User: The target is FAD assembly factor SdhE from Suttonella.

Target sequence: MNPRLKWLCRRGMKELDLLMESYLQQDYPQASKARQVAFEKLLGYQDPLILDLLFGRERDADAEVQALIDILHDYQVAKAGE

Starting nanobody: QVQLVESGGGLVQPGGSLRLSCAASGSTFSEKSMGWYRQAPGKQRELVAHITSRDITNYADSVKGRFTISRDNAKNTVYLQMNSLKPEDTAVYYCNEIGLGLEDGRIVPVPNEDSWGQGTQVTVSS

This is the structural model for those sequences.
Amino acid sequence: MNPRLKWLCRRGMKELDLLMESYLQQDYPQASKARQVAFEKLLGYQDPLILDLLFGRERDADAEVQALIDILHDYQVAKAGE
Amino acid sequence: QVQLVESGGGLVQPGGSLRLSCAASGSTFSEKSMGWYRQAPGKQRELVAHITSRDITNYADSVKGRFTISRDNAKNTVYLQMNSLKPEDTAVYYCNEIGLGLEDGRIVPVPNEDSWGQGTQVTVSS
């Protein structure tokens, strides 16, 4: 696991930290290069933008980032039912 | 502007089965998480089952093993197969889109309050 990416997943909002770390541990190693680049780009966004994207208040013009947001949205919806 | 039309309810005996359908109109159905809610008289509407755009499902404990949610994106339709029905399942059933919101610093599922349909009545009685 990349220590730099693990550090970037720490945002100071517990649920966002868990979501990002979970993706980094479970999906990122098996993801395509394009998806990995999109995740790293997403980690560079400010938290208010990430939340707006996640909640559907905004859409990203980068199709790979938006596809990743849709995956994260589905993970969070499914998890909330636990 | 999604419009949702529920159907398939009815009167059944305990142990019986029903299949509910939810027809959605809207340009982005295949990208939406969908859920079934129910409301018994005098109670609050509760989430019963939901399914993500990638077919990940979740169920309330009270219906696990008896209900199955599914979707057909070609028909813009969500289904709820209800087996082994009990009198406690008596309610009006509604479908809706499920989004995310913030509640006390937690990310929680939220329905689209602007899109509730009429619902479909399910009555389980001998």

Every structure and outcome here is a computed view of the interface, with no laboratory measurement behind it.

The first trial is I107→V in the binder's CDR3, numbering sequentially along each chain. I107 lies against target M13, E15, F55 and Q76, and its backbone hydrogen-bonds to E15. What happens?

Reply: The swap is computed to be unfavorable, so the starting design remains the baseline. The variant cannot be placed reliably on the target. Valine is one carbon smaller and may fill this site too poorly.

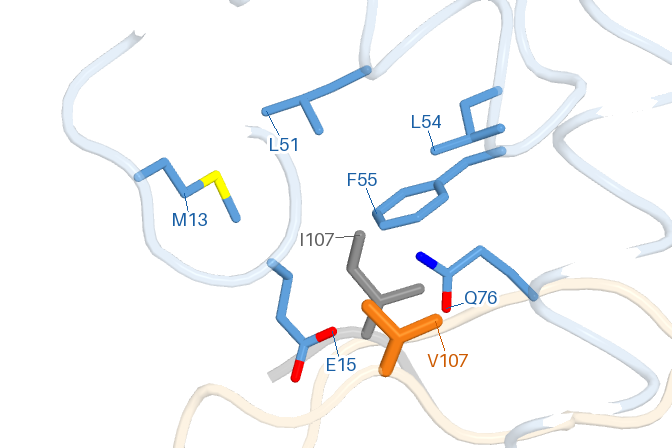
I107→V near target M13, E15, F55 and Q76, with the old side chain gray, the new one orange and target residues blue. These views use one predicted model apiece and draw its polar contacts as dashes; the discussion ignores those that don't recur across predictions.

User: What about G105→N with I107→F, both in CDR3? G105 only grazes target M13, and I107 has the contacts just described.

Reply: This pair is predicted to be beneficial and becomes the baseline. F107 meets target E15, L51, F55 and Q76, while N105 just brushes E15. Elsewhere, binder L102 gains target M13, and binder R54 loses target D70. The larger ring plausibly fills a hydrophobic site by reaching L51, though this trial cannot separate the swaps.

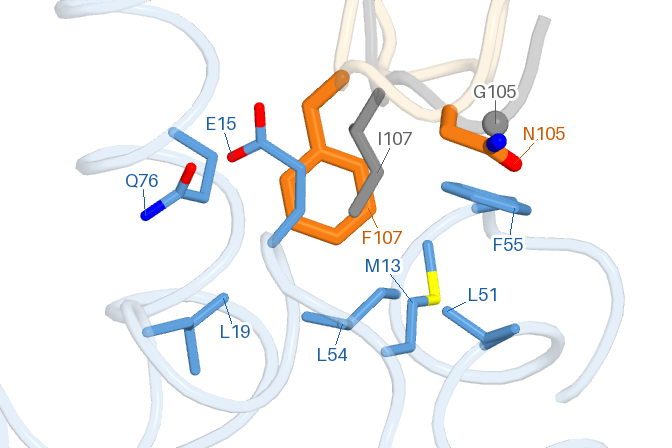
I107→F and G105→N, with target M13, E15, L51, F55 and Q76.

User: Next are H50→Y in CDR2 and G101→Y in CDR3. H50 rests against target V77 and hydrogen-bonds to its backbone, while G101 skims target F55.

Reply: Together they are predicted to be strongly deleterious, and neither is kept. No dependable binding arrangement emerges. Either tyrosine might crowd the interface, or losing glycine might restrict the loop's shape.

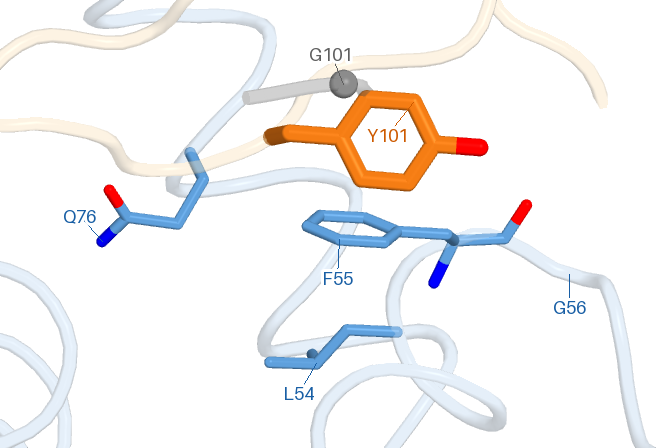
G101→Y laid onto the earlier design's pose, with target L54, F55, G56 and Q76.

User: How does L100→V fare? This CDR3 leucine contacts target F55, H73, Q76 and V77, with a hydrogen bond from its backbone to H73.

Reply: It is computed to be highly unfavorable, so L100 stays. The modelled complex is too uncertain to show new contacts. Valine is shorter and branches closer to the backbone, so it probably cannot span the patch from target F55 to V77.

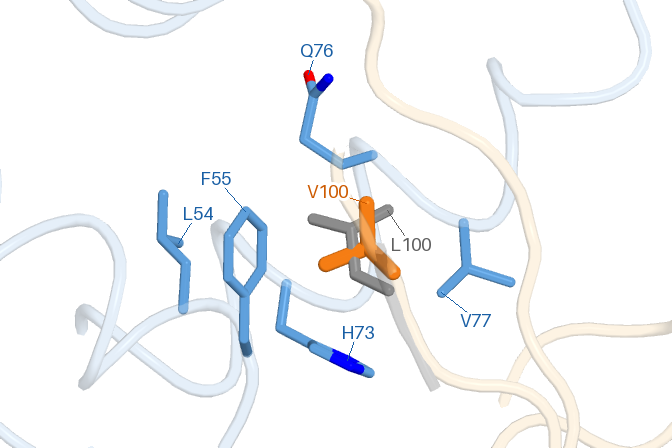
L100→V among target L54, F55, H73, Q76 and V77.

User: And N58→T in CDR2? In the baseline, N58 sits against target G81.

Reply: The swap is computed to be favorable and is carried forward. T58 keeps the G81 contact and hydrogen-bonds to the backbone of target A78, as asparagine does in the starting design. Binder I56 also picks up target Y75. Threonine's compact side chain may hold its hydroxyl well placed for that bond.

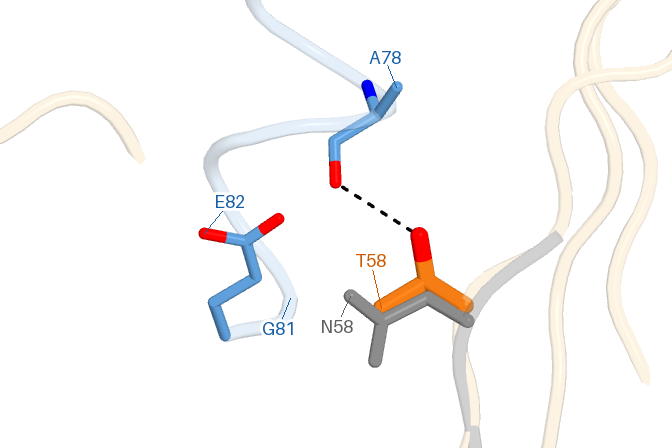
N58→T beside target A78, G81 and E82.

User: What does F107→L do? The binder's ring currently touches target E15, L51, F55 and Q76.

Reply: Leucine is predicted to be strongly deleterious, and F107 remains. L107 touches target M13, E15, F55 and Q76 but misses L51, and binder L102 loses M13. Backbone hydrogen bonds to E15 and Q76 appear, as does a salt bridge from binder R106 to E15. These polar gains apparently cannot replace the ring's fit.

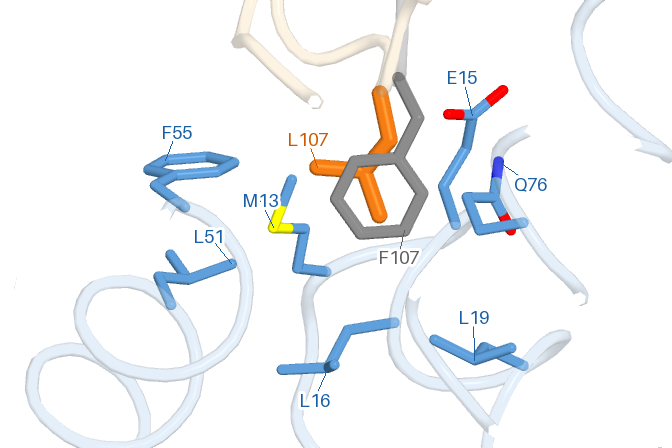
F107→L with target M13, E15, L51, F55 and Q76.

User: Consider T58→R with P109→Y in CDR3. T58 bonds to the target's A78 backbone and touches G81, while P109 rests on target A80.

Reply: The combination is computed to be unfavorable and is dropped. R58 keeps the A78 bond and forms a salt bridge with target E82. Y109 lies along target Q76, V77 and A80, bonding to the Q76 backbone. However, binder H50 loses its packing against V77, and binder I56 loses Y75. The bulkier residues may disturb their neighbors, but neither can be blamed alone.

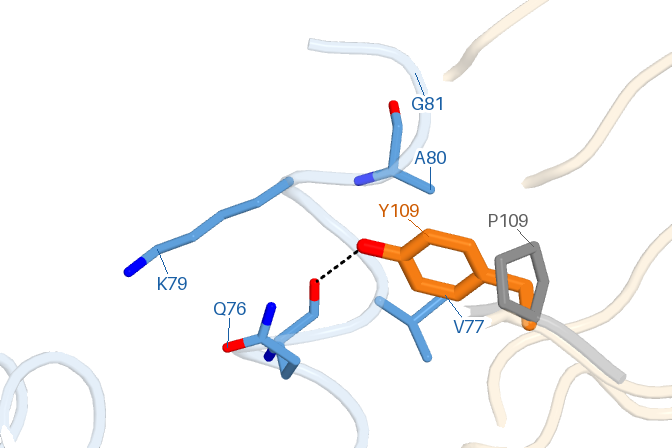
P109→Y with target Q76, V77 and A80.

User: What about T58→Y alone, replacing the same contacts with target A78 and G81?

Reply: By a wide margin, this is predicted to be deleterious, so T58 stays. Y58 touches target G81 and E82 and hydrogen-bonds to the G81 backbone. The A78 bond disappears, along with binder I56's contact with Y75. Tyrosine seems too long to put its hydroxyl where threonine does.

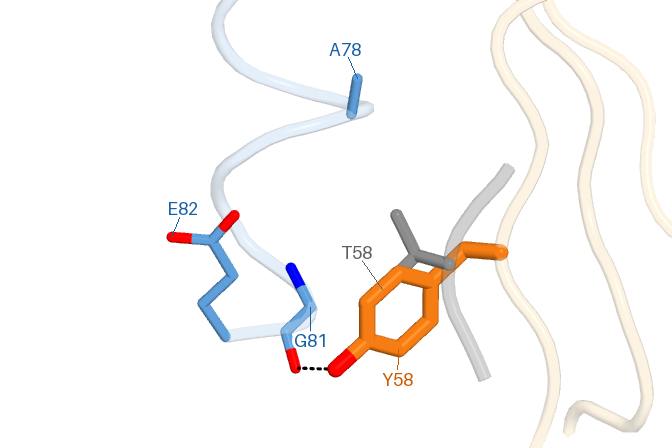
T58→Y next to target A78, G81 and E82.

User: Another trial pairs I98→W with F107→L in CDR3. I98 makes only glancing contact with target H73 and V77, and F107 meets target E15, L51, F55 and Q76.

Reply: The pair is computed to be very unfavorable, leaving the baseline unchanged. There is no trustworthy placement of the binder. Since F107→L does very poorly by itself, the tryptophan's effect is unclear.

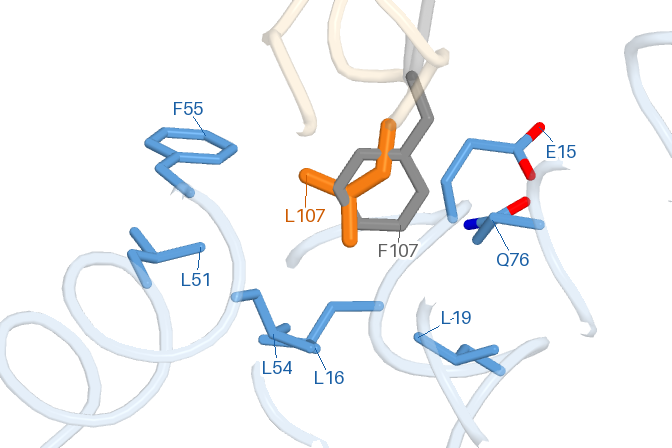
F107→L amid target E15, L51, F55 and Q76.

User: Suppose F107→I restores the original residue, in place of the ring touching target E15, L51, F55 and Q76?

Reply: The reversal is predicted to be deleterious and is not kept. I107 trades target L51 for M13, while binder L102 loses M13. Because binder N105 is still present, this isolates a benefit from phenylalanine, probably its reach toward L51.

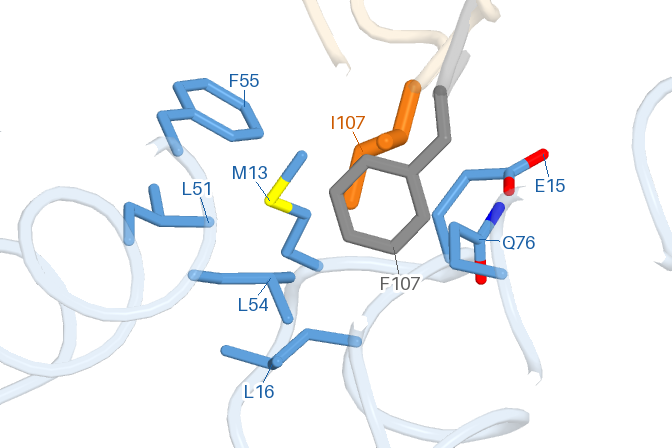
F107→I with target M13, E15, L51, F55 and Q76.

User: How about H50→R? The binder's histidine still touches target V77 and bonds to its backbone.

Reply: Arginine is predicted to be beneficial and joins the baseline. R50 hydrogen-bonds to the backbones of target V77 and A80 and forms a salt bridge with E82. Binder S33 in CDR1 gains a hydrogen bond to target D74 and contact with V77, and the backbone of binder S53 also bonds to D74. A long, positive hydrogen-bond donor likely suits the carbonyls and negative charge at the target's C-terminal end.

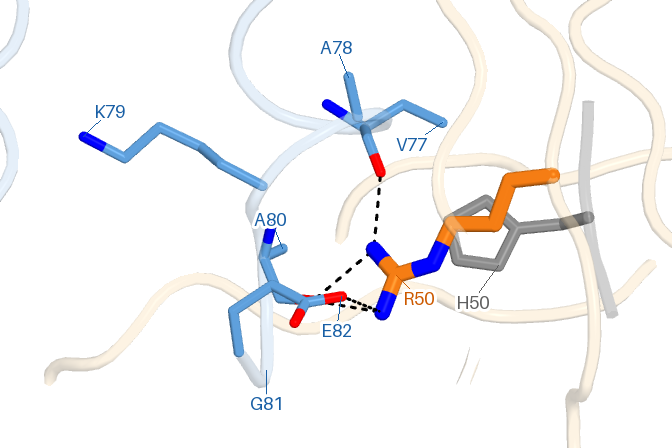
H50→R alongside target V77, A80 and E82.

User: With R50 present, what does F107→I do? The ring's partners are still target E15, L51, F55 and Q76.

Reply: Here it is computed to be strongly unfavorable, and phenylalanine is retained. I107 again exchanges L51 for M13, this time adding a backbone hydrogen bond to Q76. Binder R50 loses its links to target A80 and E82, and binder S33 loses its bond to D74. The larger penalty suggests that the ring helps position distant parts of the interface.

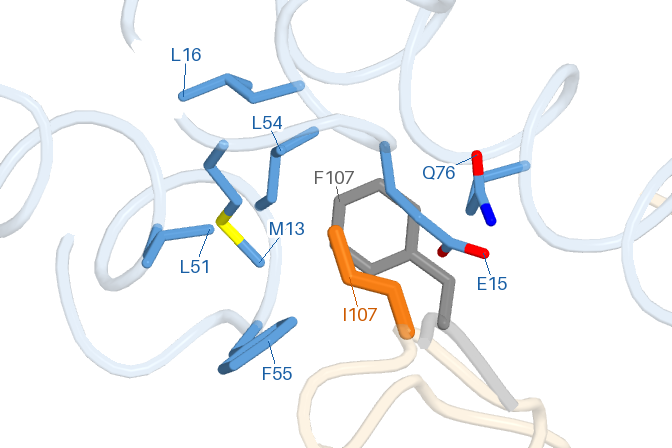
F107→I near target M13, E15, L51, F55 and Q76.

User: Next is L102→M in CDR3, where leucine lies against target M13 and F55.

Reply: This swap is computed to be favorable and enters the baseline. M102 has the same partners, and binder F107 gains a backbone hydrogen bond to target E15. The contacts explain little, though flexible methionine may settle more comfortably into this hydrophobic patch.

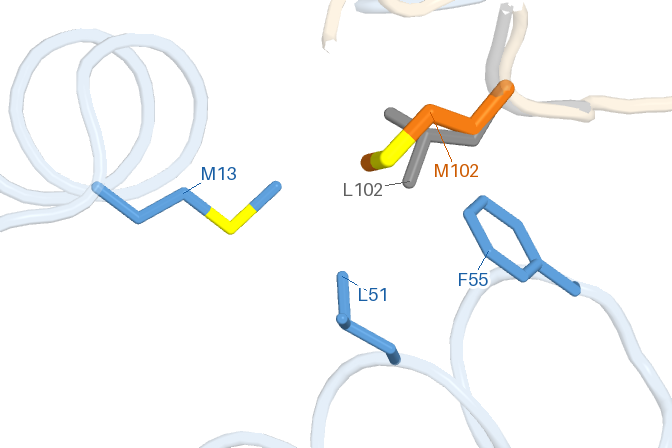
L102→M with target M13, L51 and F55.

User: What about S53→Q in CDR2? Serine hydrogen-bonds to target D74 through both its side chain and its backbone.

Reply: The change is predicted to be neutral, so S53 stays. Q53 keeps only the backbone bond. Binder S33 also loses its bond to D74, but binder T52 gains one, so neighboring donors may compensate for each other.

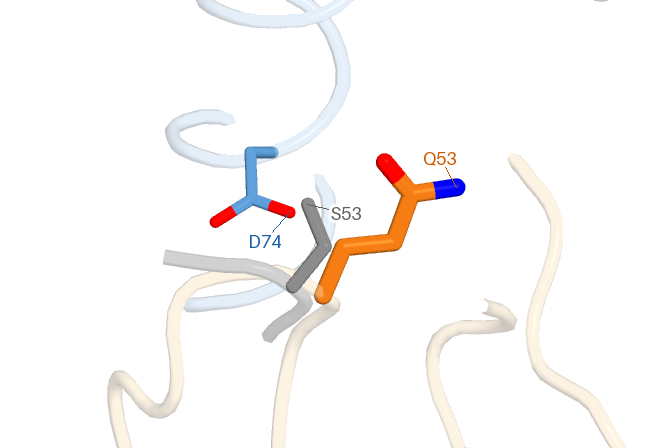
S53→Q beside target D74.

User: And P109→V, where the binder's proline rests on target A80?

Reply: It is computed to be neither favorable nor unfavorable, and the baseline holds. V109 touches target V77 and A80 and forms a backbone-to-backbone hydrogen bond with G81. Binder L47 gains target E82, while binder S33 loses its D74 bond. Extra contacts with a possibly mobile tail may be worth little.

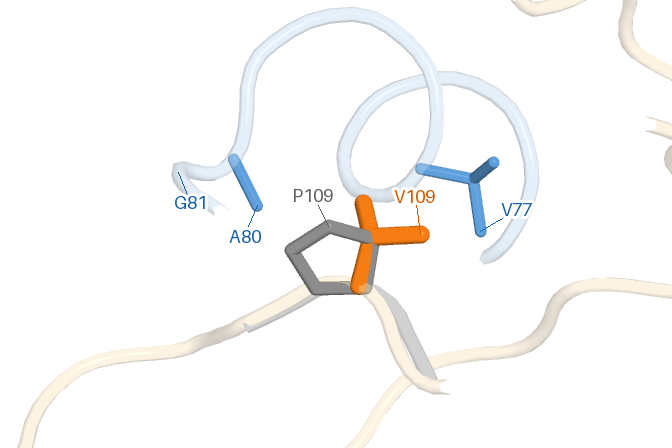
P109→V with target V77, A80 and G81.

User: What if P109→V comes with R54→S in CDR2? P109 touches target A80, while R54 lies against target I71 and D74 and bonds to D74 through its backbone.

Reply: This pair is predicted to be neutral and is not adopted. S54 gives up I71 but keeps the backbone bond and adds a side-chain bond to D74. V109 repeats its contacts, and binder S33 again loses D74. Arginine's charge appears dispensable here, at least alongside V109.

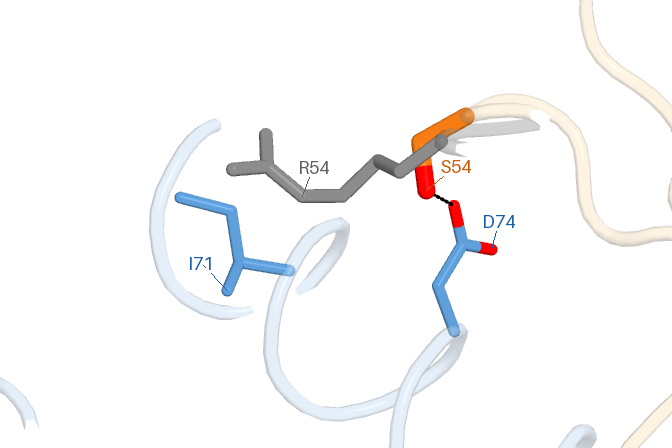
R54→S near target I71 and D74.

User: Which design is best overall?

Reply: It carries H50→R, N58→T, L102→M, G105→N and I107→F. Together these are computed to be far more favorable than the start, and the interface is predicted with confidence.

Final sequence: QVQLVESGGGLVQPGGSLRLSCAASGSTFSEKSMGWYRQAPGKQRELVARITSRDITTYADSVKGRFTISRDNAKNTVYLQMNSLKPEDTAVYYCNEIGLGMEDNRFVPVPNEDSWGQGTQVTVSS

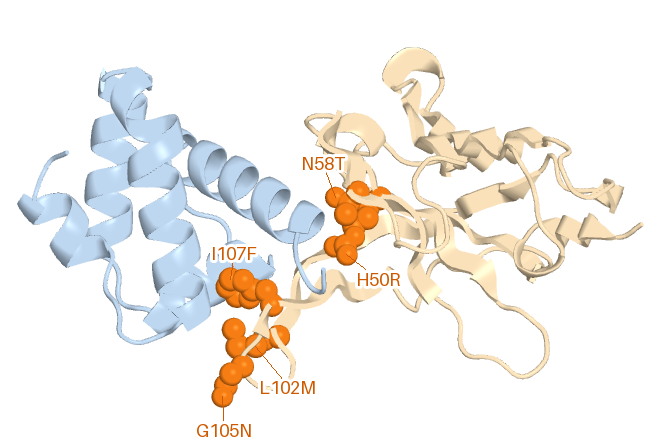
The whole final complex, with the target pale blue, the binder pale orange and side chains that differ from the start as orange spheres.

User: What does this target want from a binder?

Reply: The predictions favor a hydrophobic CDR3 cluster around target F55. That means an aromatic ring at binder position 107 reaching target L51, leucine at 100 spanning F55 to V77, and methionine at 102 against M13. Binder N105 has no separately demonstrated benefit.

They also favor hydrogen-bond donors along the target's last helix and tail: arginine at binder position 50 for the V77 and A80 backbones, and compact threonine at 58 for the A78 backbone. R50's salt bridge with E82 does not appear in the final interface, so it is less certain. Binder S33 and residues 52 to 54 surround target D74, and the swaps S53→Q, P109→V and R54→S with P109→V are tolerated without gain.

The predictions argue against smaller aliphatic residues at 107, valine at 100 and tyrosine at 58. Added contacts tend not to help when the hydrophobic cluster or the bond to the A78 backbone is weakened.